Q: How can a binder grip a site where exposed hydrocarbon side chains lie among charged groups and the backbone of a strand?

A: It has to cover the nonpolar patches without depriving polar groups of hydrogen-bond partners. Here the site spans helix and strand surfaces of a GIY-YIG nuclease family protein from Bacillales, and the binder is a nanobody. All structures and outcomes are computed predictions, with nothing measured in a laboratory.

Q: These are the sequences, numbered sequentially rather than by an antibody scheme.

Target: MREIDLLSFLDLFSSKVKGSLFLRGMKTNIETLRMDNSFIEEIKNECGIYYFIQDEQIVYVGRALPSVGLKSRILNQINAFGDTKWDTVINDNKTEIGVIIFEDFDQWYFISALEHFLIEKLERPIFNKRC

Starting nanobody: QVQLVESGGGLVQAGGSLRLSCAASGLTVSTYTMGWFRQAPGKEREFVAAINNFGYRGYADSVKGRFTISRDNSKNTQYLQMNSLKPEDTAVYYCAARDGILLRDEGRYKYWGQGTQVTVSS

A model of the two together, with the target as the first chain:
Amino acid sequence: MREIDLLSFLDLFSSKVKGSLFLRGMKTNIETLRMDNSFIEEIKNECGIYYFIQDEQIVYVGRALPSVGLKSRILNQINAFGDTKWDTVINDNKTEIGVIIFEDFDQWYFISALEHFLIEKLERPIFNKRC
Amino acid sequence: QVQLVESGGGLVQAGGSLRLSCAASGLTVSTYTMGWFRQAPGKEREFVAAINNFGYRGYADSVKGRFTISRDNSKNTQYLQMNSLKPEDTAVYYCAARDGILLRDEGRYKYWGQGTQVTVSS
Repeated sequence: MREIDLLSFLDLFSSKVKGSLFLRGMKTNIETLRMDNSFIEEIKNECGIYYFIQDEQIVYVGRALPSVGLKSRILNQINAFGDTKWDTVINDNKTEIGVIIFEDFDQWYFISALEHFLIEKLERPIFNKRC
Repeated sequence: QVQLVESGGGLVQAGGSLRLSCAASGLTVSTYTMGWFRQAPGKEREFVAAINNFGYRGYADSVKGRFTISRDNSKNTQYLQMNSLKPEDTAVYYCAARDGILLRDEGRYKYWGQGTQVTVSS
């Protein structure tokens, strides 16, 4: 499943919610993120969904609740050790990272529902085995 | 200071084509979600098409396969190519822009053009 599919499922999810969801998107890649702090600084106080793209495929979807935040979750993922399959993702300079930011603080409790919805609609990305 | 100016509307026979343009100033079309809405007489305004900053395009079911949204970043302009037009496509078409990546929620669109009339005769 590709990023375009994730965006279509995001649109579908929002259609099932009464009222408006206030979501913003940003994207980077592994090489840029390791060389330049600007992406991390932009998201340091943000919460929402993050996802990894390798070879145009969504390989992982995760969430960051306000108590932890997107910065901490992403840094933990890209600095993980001891998983040789995951290392192929984070050592690939073409790997992309996208975030879906929840801009309305009062909507943060939808984050886990959206994560689960995306994982199921994307047919469980390869690294989302135990969700 | 944000302005959206539609052009390209007019009268066309059924089966014909029109291309609507929306020239933007005070915002950059590539960083916003840019949309088209329409309102026929006696009807509520409805979503037609949008393109977000990631390049994802969405369409109303009634126009899929006939309408194509695009943008030209060098001209700061978005376009709606309308093919195989039908009398039921007759409406005022509005260009609109919003923050964020979602397409369909009319209430999230901050900036609106004045509209351009499209009339499709049988």

Mutations are always in the nanobody. What happens with Phe54 to Leu in CDR2 and Gly100 to Tyr in CDR3?

A: The pair is expected to enhance affinity and becomes the running best. Leu54 keeps the target's Leu7, Gly25 and Met26, giving up Glu3. Where glycine only grazed the target, Tyr100 lies against Phe22, Leu23, Arg24 and Glu103. The nanobody's Asn53 also gains a hydrogen bond to the target's Gly25 backbone. Either mutation could contribute.

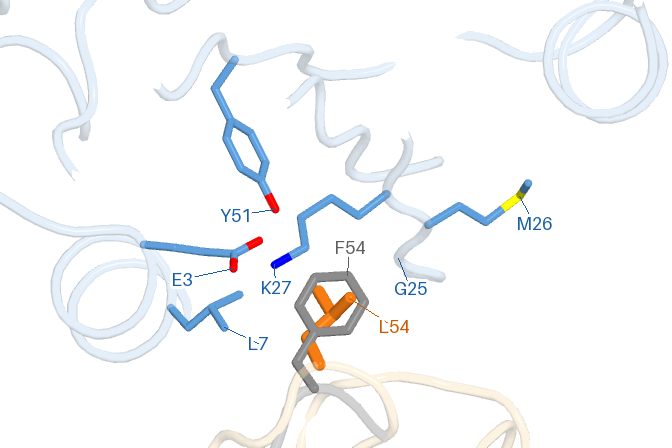
Phe54 to Leu near target Leu7, Gly25 and Met26, with the old side chain gray, the new orange and target residues blue. Throughout, dashed lines are the polar contacts of just the one model drawn; the text follows the consensus of the predictions, so the two can differ.

Q: And Arg98 to Lys with Ile101 to Tyr, both in CDR3?

A: A large predicted loss, with no reliable binding geometry. Arg98 had no stable contact, whereas Ile101 nestled among the target's Leu10, Leu23 and Ile100, pairing backbones with Leu23. Tyrosine may be too bulky there, though its effect isn't isolated.

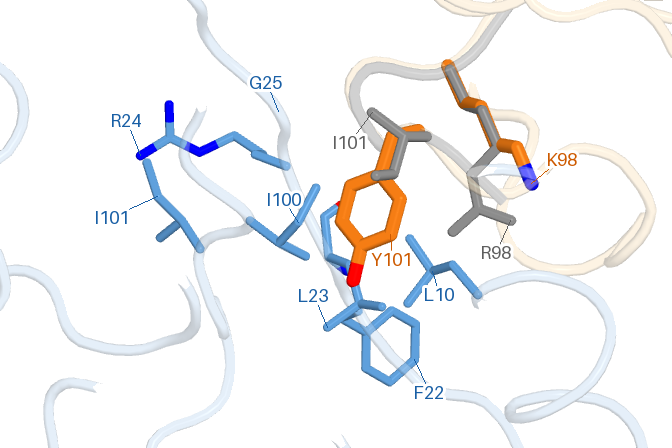
Ile101 to Tyr and Arg98 to Lys, overlaid on the earlier pose near target Leu10 and Leu23.

Q: What about returning Leu54 to Phe?

A: That is expected to reduce affinity. The ring adds the target's Lys27, but nanobody Tyr56 loses target Asp11, and Tyr100 loses target Arg24. Leucine therefore helps in its own right, perhaps by letting its neighbors settle.

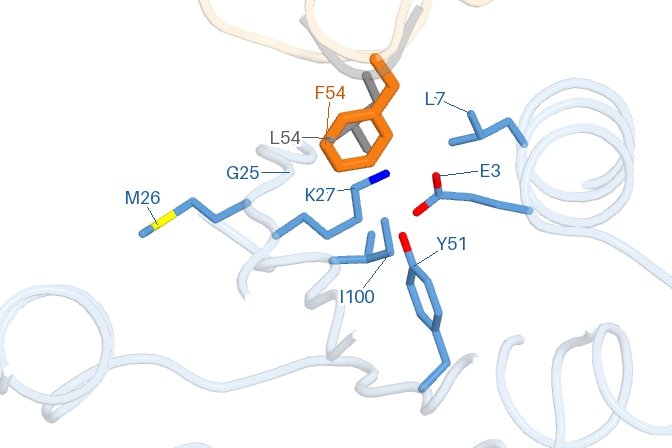
Leu54 to Phe beside target Leu7, Met26 and Lys27.

Q: Leu54 to Asn together with Tyr56 to Lys?

A: Predicted affinity falls sharply, and the complex cannot be placed with confidence. Tyr56 had covered the target helix at Leu7, Ser8 and Asp11. Both replacements are more polar, probably a poor match for Leu7.

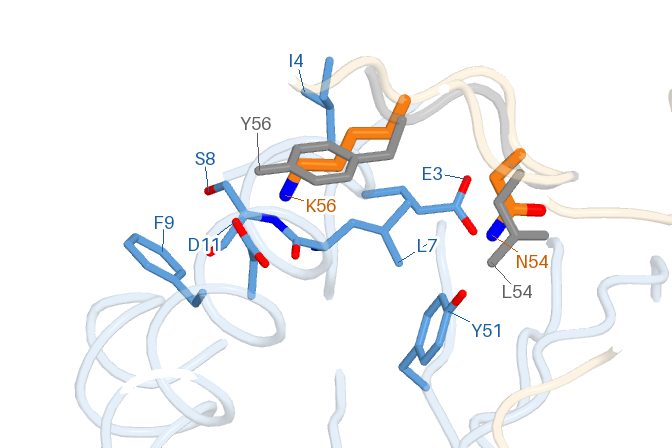
Tyr56 to Lys and Leu54 to Asn, overlaid on the earlier pose near target Leu7 and Asp11.

Q: How does Asn53 to Glu with Leu102 to Ser fare?

A: The predicted loss is large, and no dependable arrangement emerges. Asn53 had bonded to the target's Gly25 backbone, and Leu102 touched its Ser14, Leu21 and Leu23. Glutamate's side chain cannot donate a hydrogen bond and serine offers little nonpolar surface, so either could be responsible.

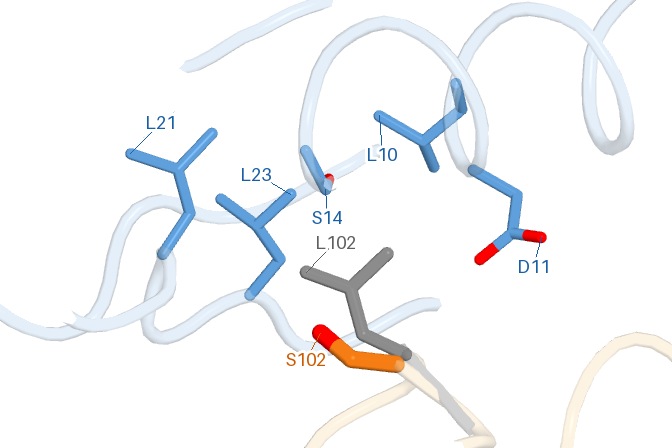
Leu102 to Ser near target Ser14, Leu21 and Leu23.

Q: Suppose Leu54 to Phe comes with Leu102 to Ile?

A: This variant is expected to reduce affinity. Ile102 trades the target's Leu21 for Leu10, while Phe54 keeps leucine's partners. Tyr100 again loses target Arg24. Phe54 alone gives a similar predicted loss, so isoleucine need not be at fault.

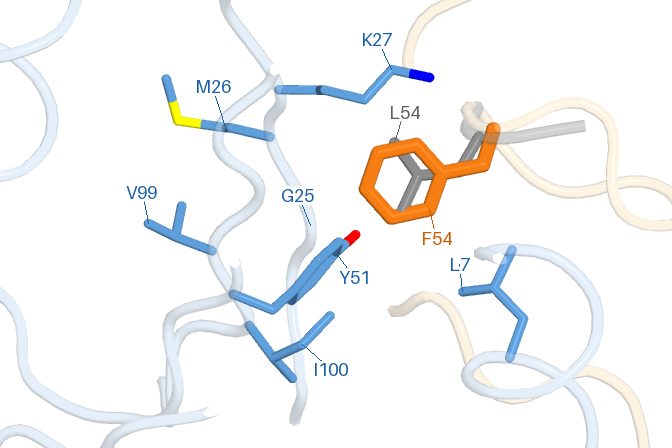
Leu54 to Phe beside target Leu7, Gly25 and Met26.

Q: Tyr100 to Gly with Leu102 to Phe?

A: Affinity is predicted to drop steeply, with the binding mode unresolved. Glycine removes the ring lying along the target strand, while phenylalanine may crowd the space by target Leu21 and Leu23.

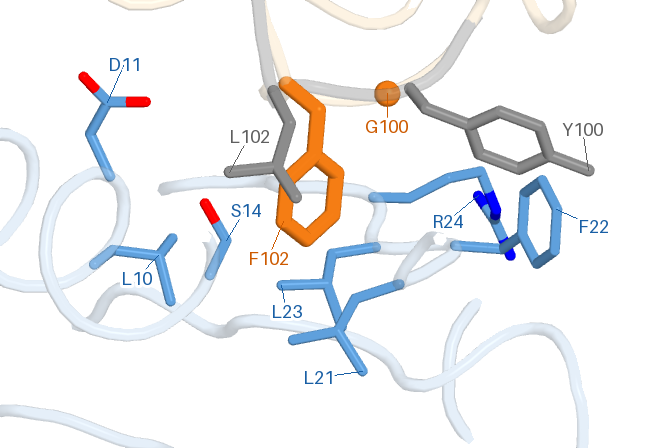
Leu102 to Phe and Tyr100 to Gly, overlaid on the earlier pose near target Leu21 through Arg24.

Q: What does Leu54 to Ile do?

A: It brings a large predicted loss and no trustworthy placement. Isoleucine matches leucine in size but branches nearer the backbone, which suggests that shape matters against the target's Leu7, Gly25 and Met26.

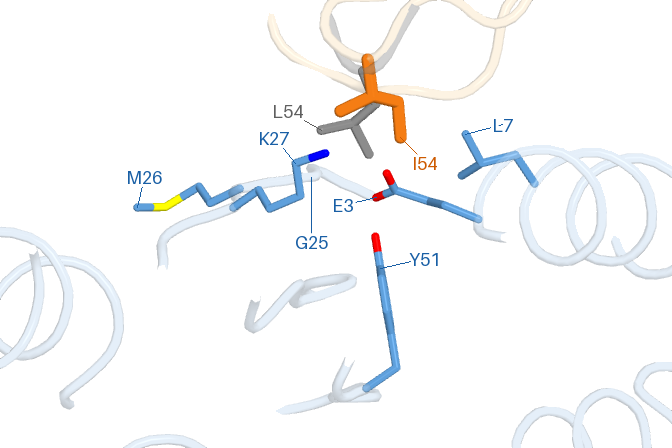
Leu54 to Ile near target Leu7, Gly25 and Met26.

Q: And Leu54 to Asp?

A: This is expected to reduce affinity greatly, again leaving the geometry uncertain. A carboxylate would be costly to strip of water beside the target's Leu7 and Met26.

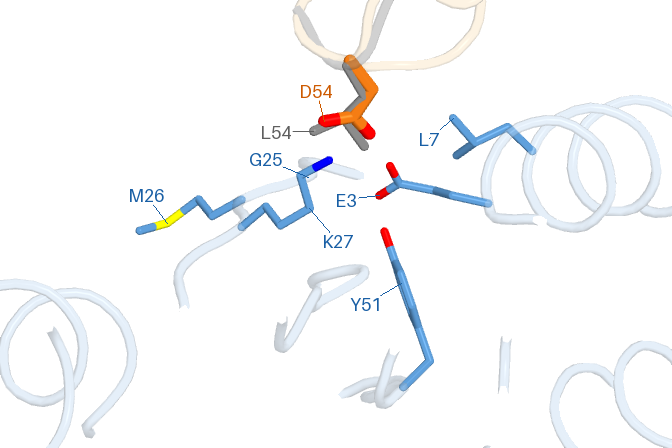
Leu54 to Asp, overlaid on the earlier pose near target Leu7 and Met26.

Q: What about Leu102 to Tyr with Glu106 to Asn?

A: The predicted loss is severe, without a convincing complex. Glu106 had touched the target's Ser20. Losing that may matter, or the ring may not fit where leucine met target Leu21 and Leu23.

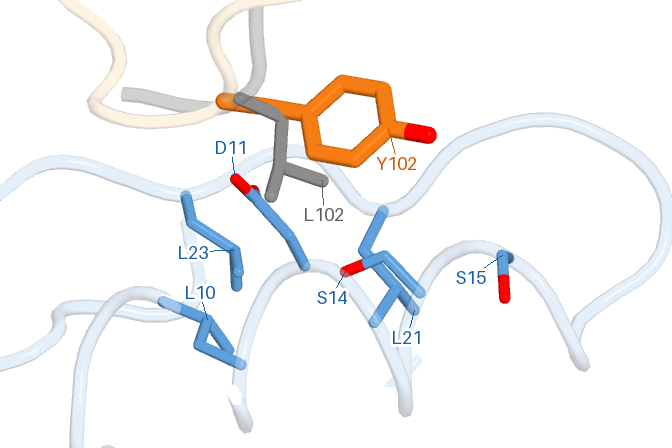
Leu102 to Tyr near target Ser14, Leu21 and Leu23.

Q: Arg108 to Thr, in CDR3?

A: A predicted gain, making this the running best. Arg108 had no lasting contact in the previous best, whereas Thr108 rests against the target's Phe22. A short side chain with a methyl group plausibly settles on that ring more readily than a long, charged one.

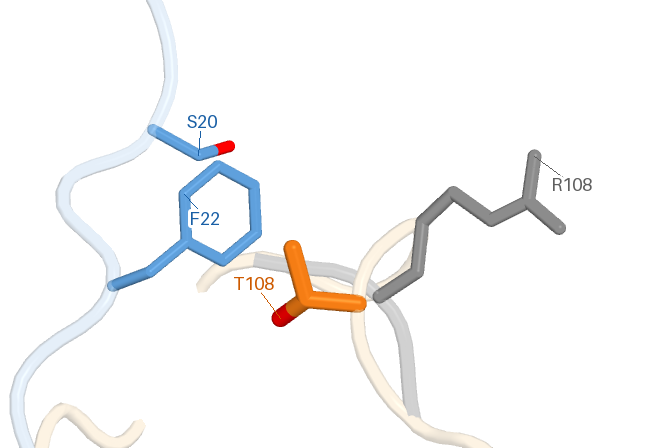
Arg108 to Thr beside target Ser20 and Phe22.

Q: Asn53 to Tyr with Tyr56 to Met?

A: Together they are expected to reduce affinity substantially. Tyr53 keeps the bond to the target's Gly25 backbone, but Met56 loses target Ser8 and the hydrogen bond to Asp11. In CDR3, Ile101 loses target Leu10 and Gly25, and Leu102 loses Leu21, suggesting a wider disturbance.

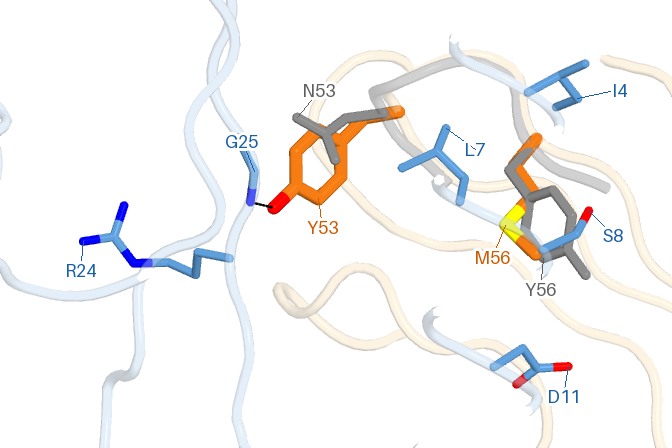
Tyr56 to Met and Asn53 to Tyr near target Leu7, Asp11 and Gly25.

Q: How about Leu102 to Val?

A: Predicted affinity is essentially unchanged, and the running best keeps leucine. Valine retains the target's Ser14 and Leu23 but misses Leu10 and Leu21, so a smaller aliphatic group seems sufficient.

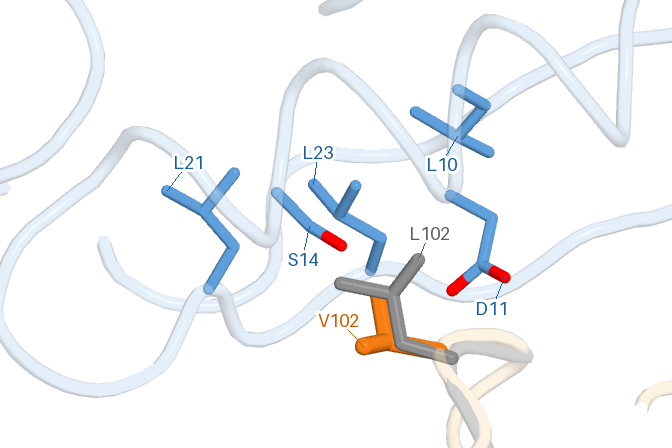
Leu102 to Val among target Leu10, Ser14, Leu21 and Leu23.

Q: Arg98 to Ile with Leu102 to Ile?

A: This gives a large predicted gain and becomes the running best. Arg98 only brushed the target's Leu21, and Ile98 has no stable contact. Ile102 keeps target Leu10, Ser14 and Leu23 but drops Leu21. Nanobody Arg104 and Asp105 gain packing against target Asp11 and Ser20, respectively. CDR3 may sit better overall, but the contacts don't explain so large a change or single out either mutation.

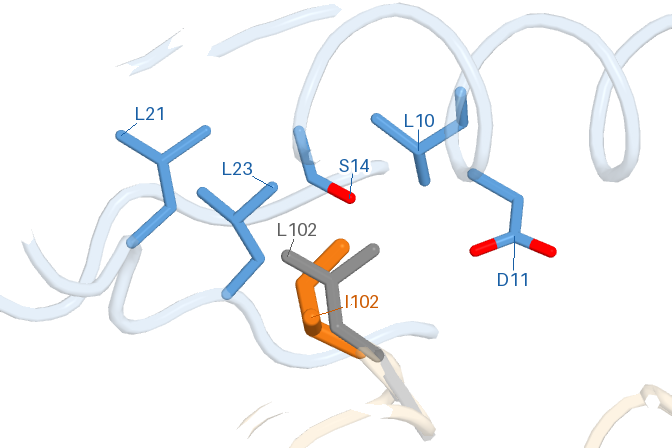
Leu102 to Ile among target Leu10, Ser14 and Leu23.

Q: Tyr100 to Gly with Arg104 to Asn?

A: Expect reduced affinity. Gly100 merely skims the target strand, and Asn104 touches target Asp11 without arginine's salt bridge. The backbone of nanobody Leu103 now bonds to Asp11, but Tyr56 loses that partner, so the exchange apparently falls short.

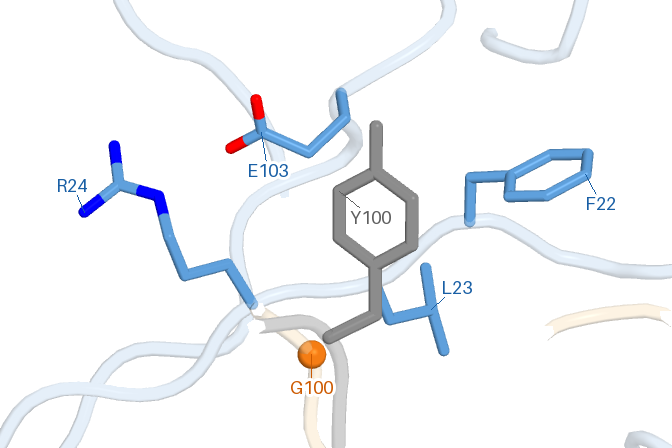
Tyr100 to Gly beside target Phe22, Leu23, Arg24 and Glu103.

Q: Asp99 to Thr with Tyr100 to Asp?

A: The prediction is a large loss. Position 99 makes only glancing contact either way. Asp100 bonds to the target's Leu23 backbone but loses Arg24 and Glu103, whose negative charge may repel it. Target Asp11 again switches from nanobody Tyr56 to Leu103.

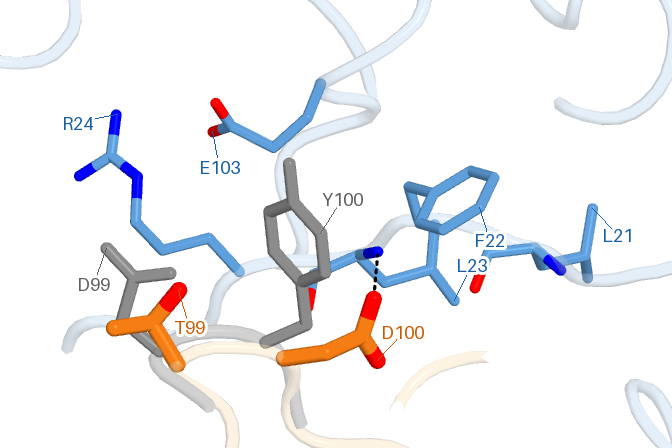
Tyr100 to Asp and Asp99 to Thr near target Phe22, Leu23, Arg24 and Glu103.

Q: And Leu54 to Gly?

A: Affinity is expected to fall heavily, with no credible docking arrangement. Glycine has no side chain to cover the target's Leu7 and Met26, and may also loosen CDR2.

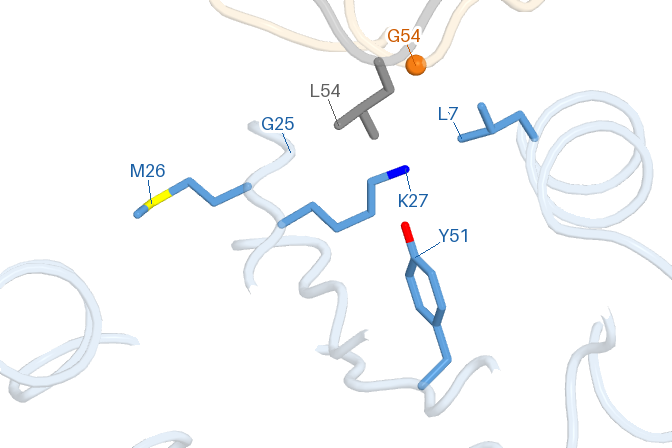
Leu54 to Gly near target Leu7, Gly25 and Met26.

Q: Which design comes out best overall?

A: The one carrying Phe54 to Leu, Arg98 to Ile, Gly100 to Tyr, Leu102 to Ile and Arg108 to Thr. It has a confidently modelled interface and a large predicted gain over the start.

Its sequence: QVQLVESGGGLVQAGGSLRLSCAASGLTVSTYTMGWFRQAPGKEREFVAAINNLGYRGYADSVKGRFTISRDNSKNTQYLQMNSLKPEDTAVYYCAAIDYIILRDEGTYKYWGQGTQVTVSS

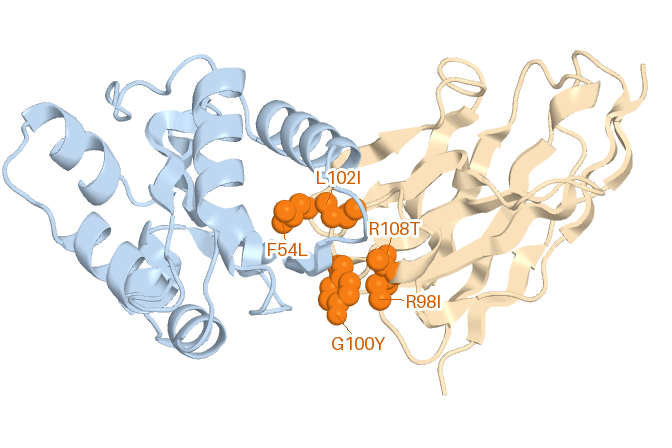
The final complex, target pale blue and nanobody pale orange, with side chains differing from the start as orange spheres.

Q: What does this target want from a binder?

A: In CDR2, the predictions favor leucine specifically at 54, against the target's Leu7 and Met26. Beside it, Asn53 bonds to the target's Gly25 backbone and Tyr56 to its Asp11.

In CDR3, they favor Tyr100 along the target strand, Ile101 pairing backbones with target Leu23, a modest aliphatic residue at 102, and Thr108 against target Phe22. Arg104 and Asp105 supply polar links to target Asp11 and Ser20. Ile98 belongs to the best combination despite lacking a steady contact.

They disfavor glycine, aspartate, isoleucine and phenylalanine at 54. Rings at 101 or 102, serine at 102, and replacing either interface tyrosine also look risky, although that evidence comes only from paired mutations.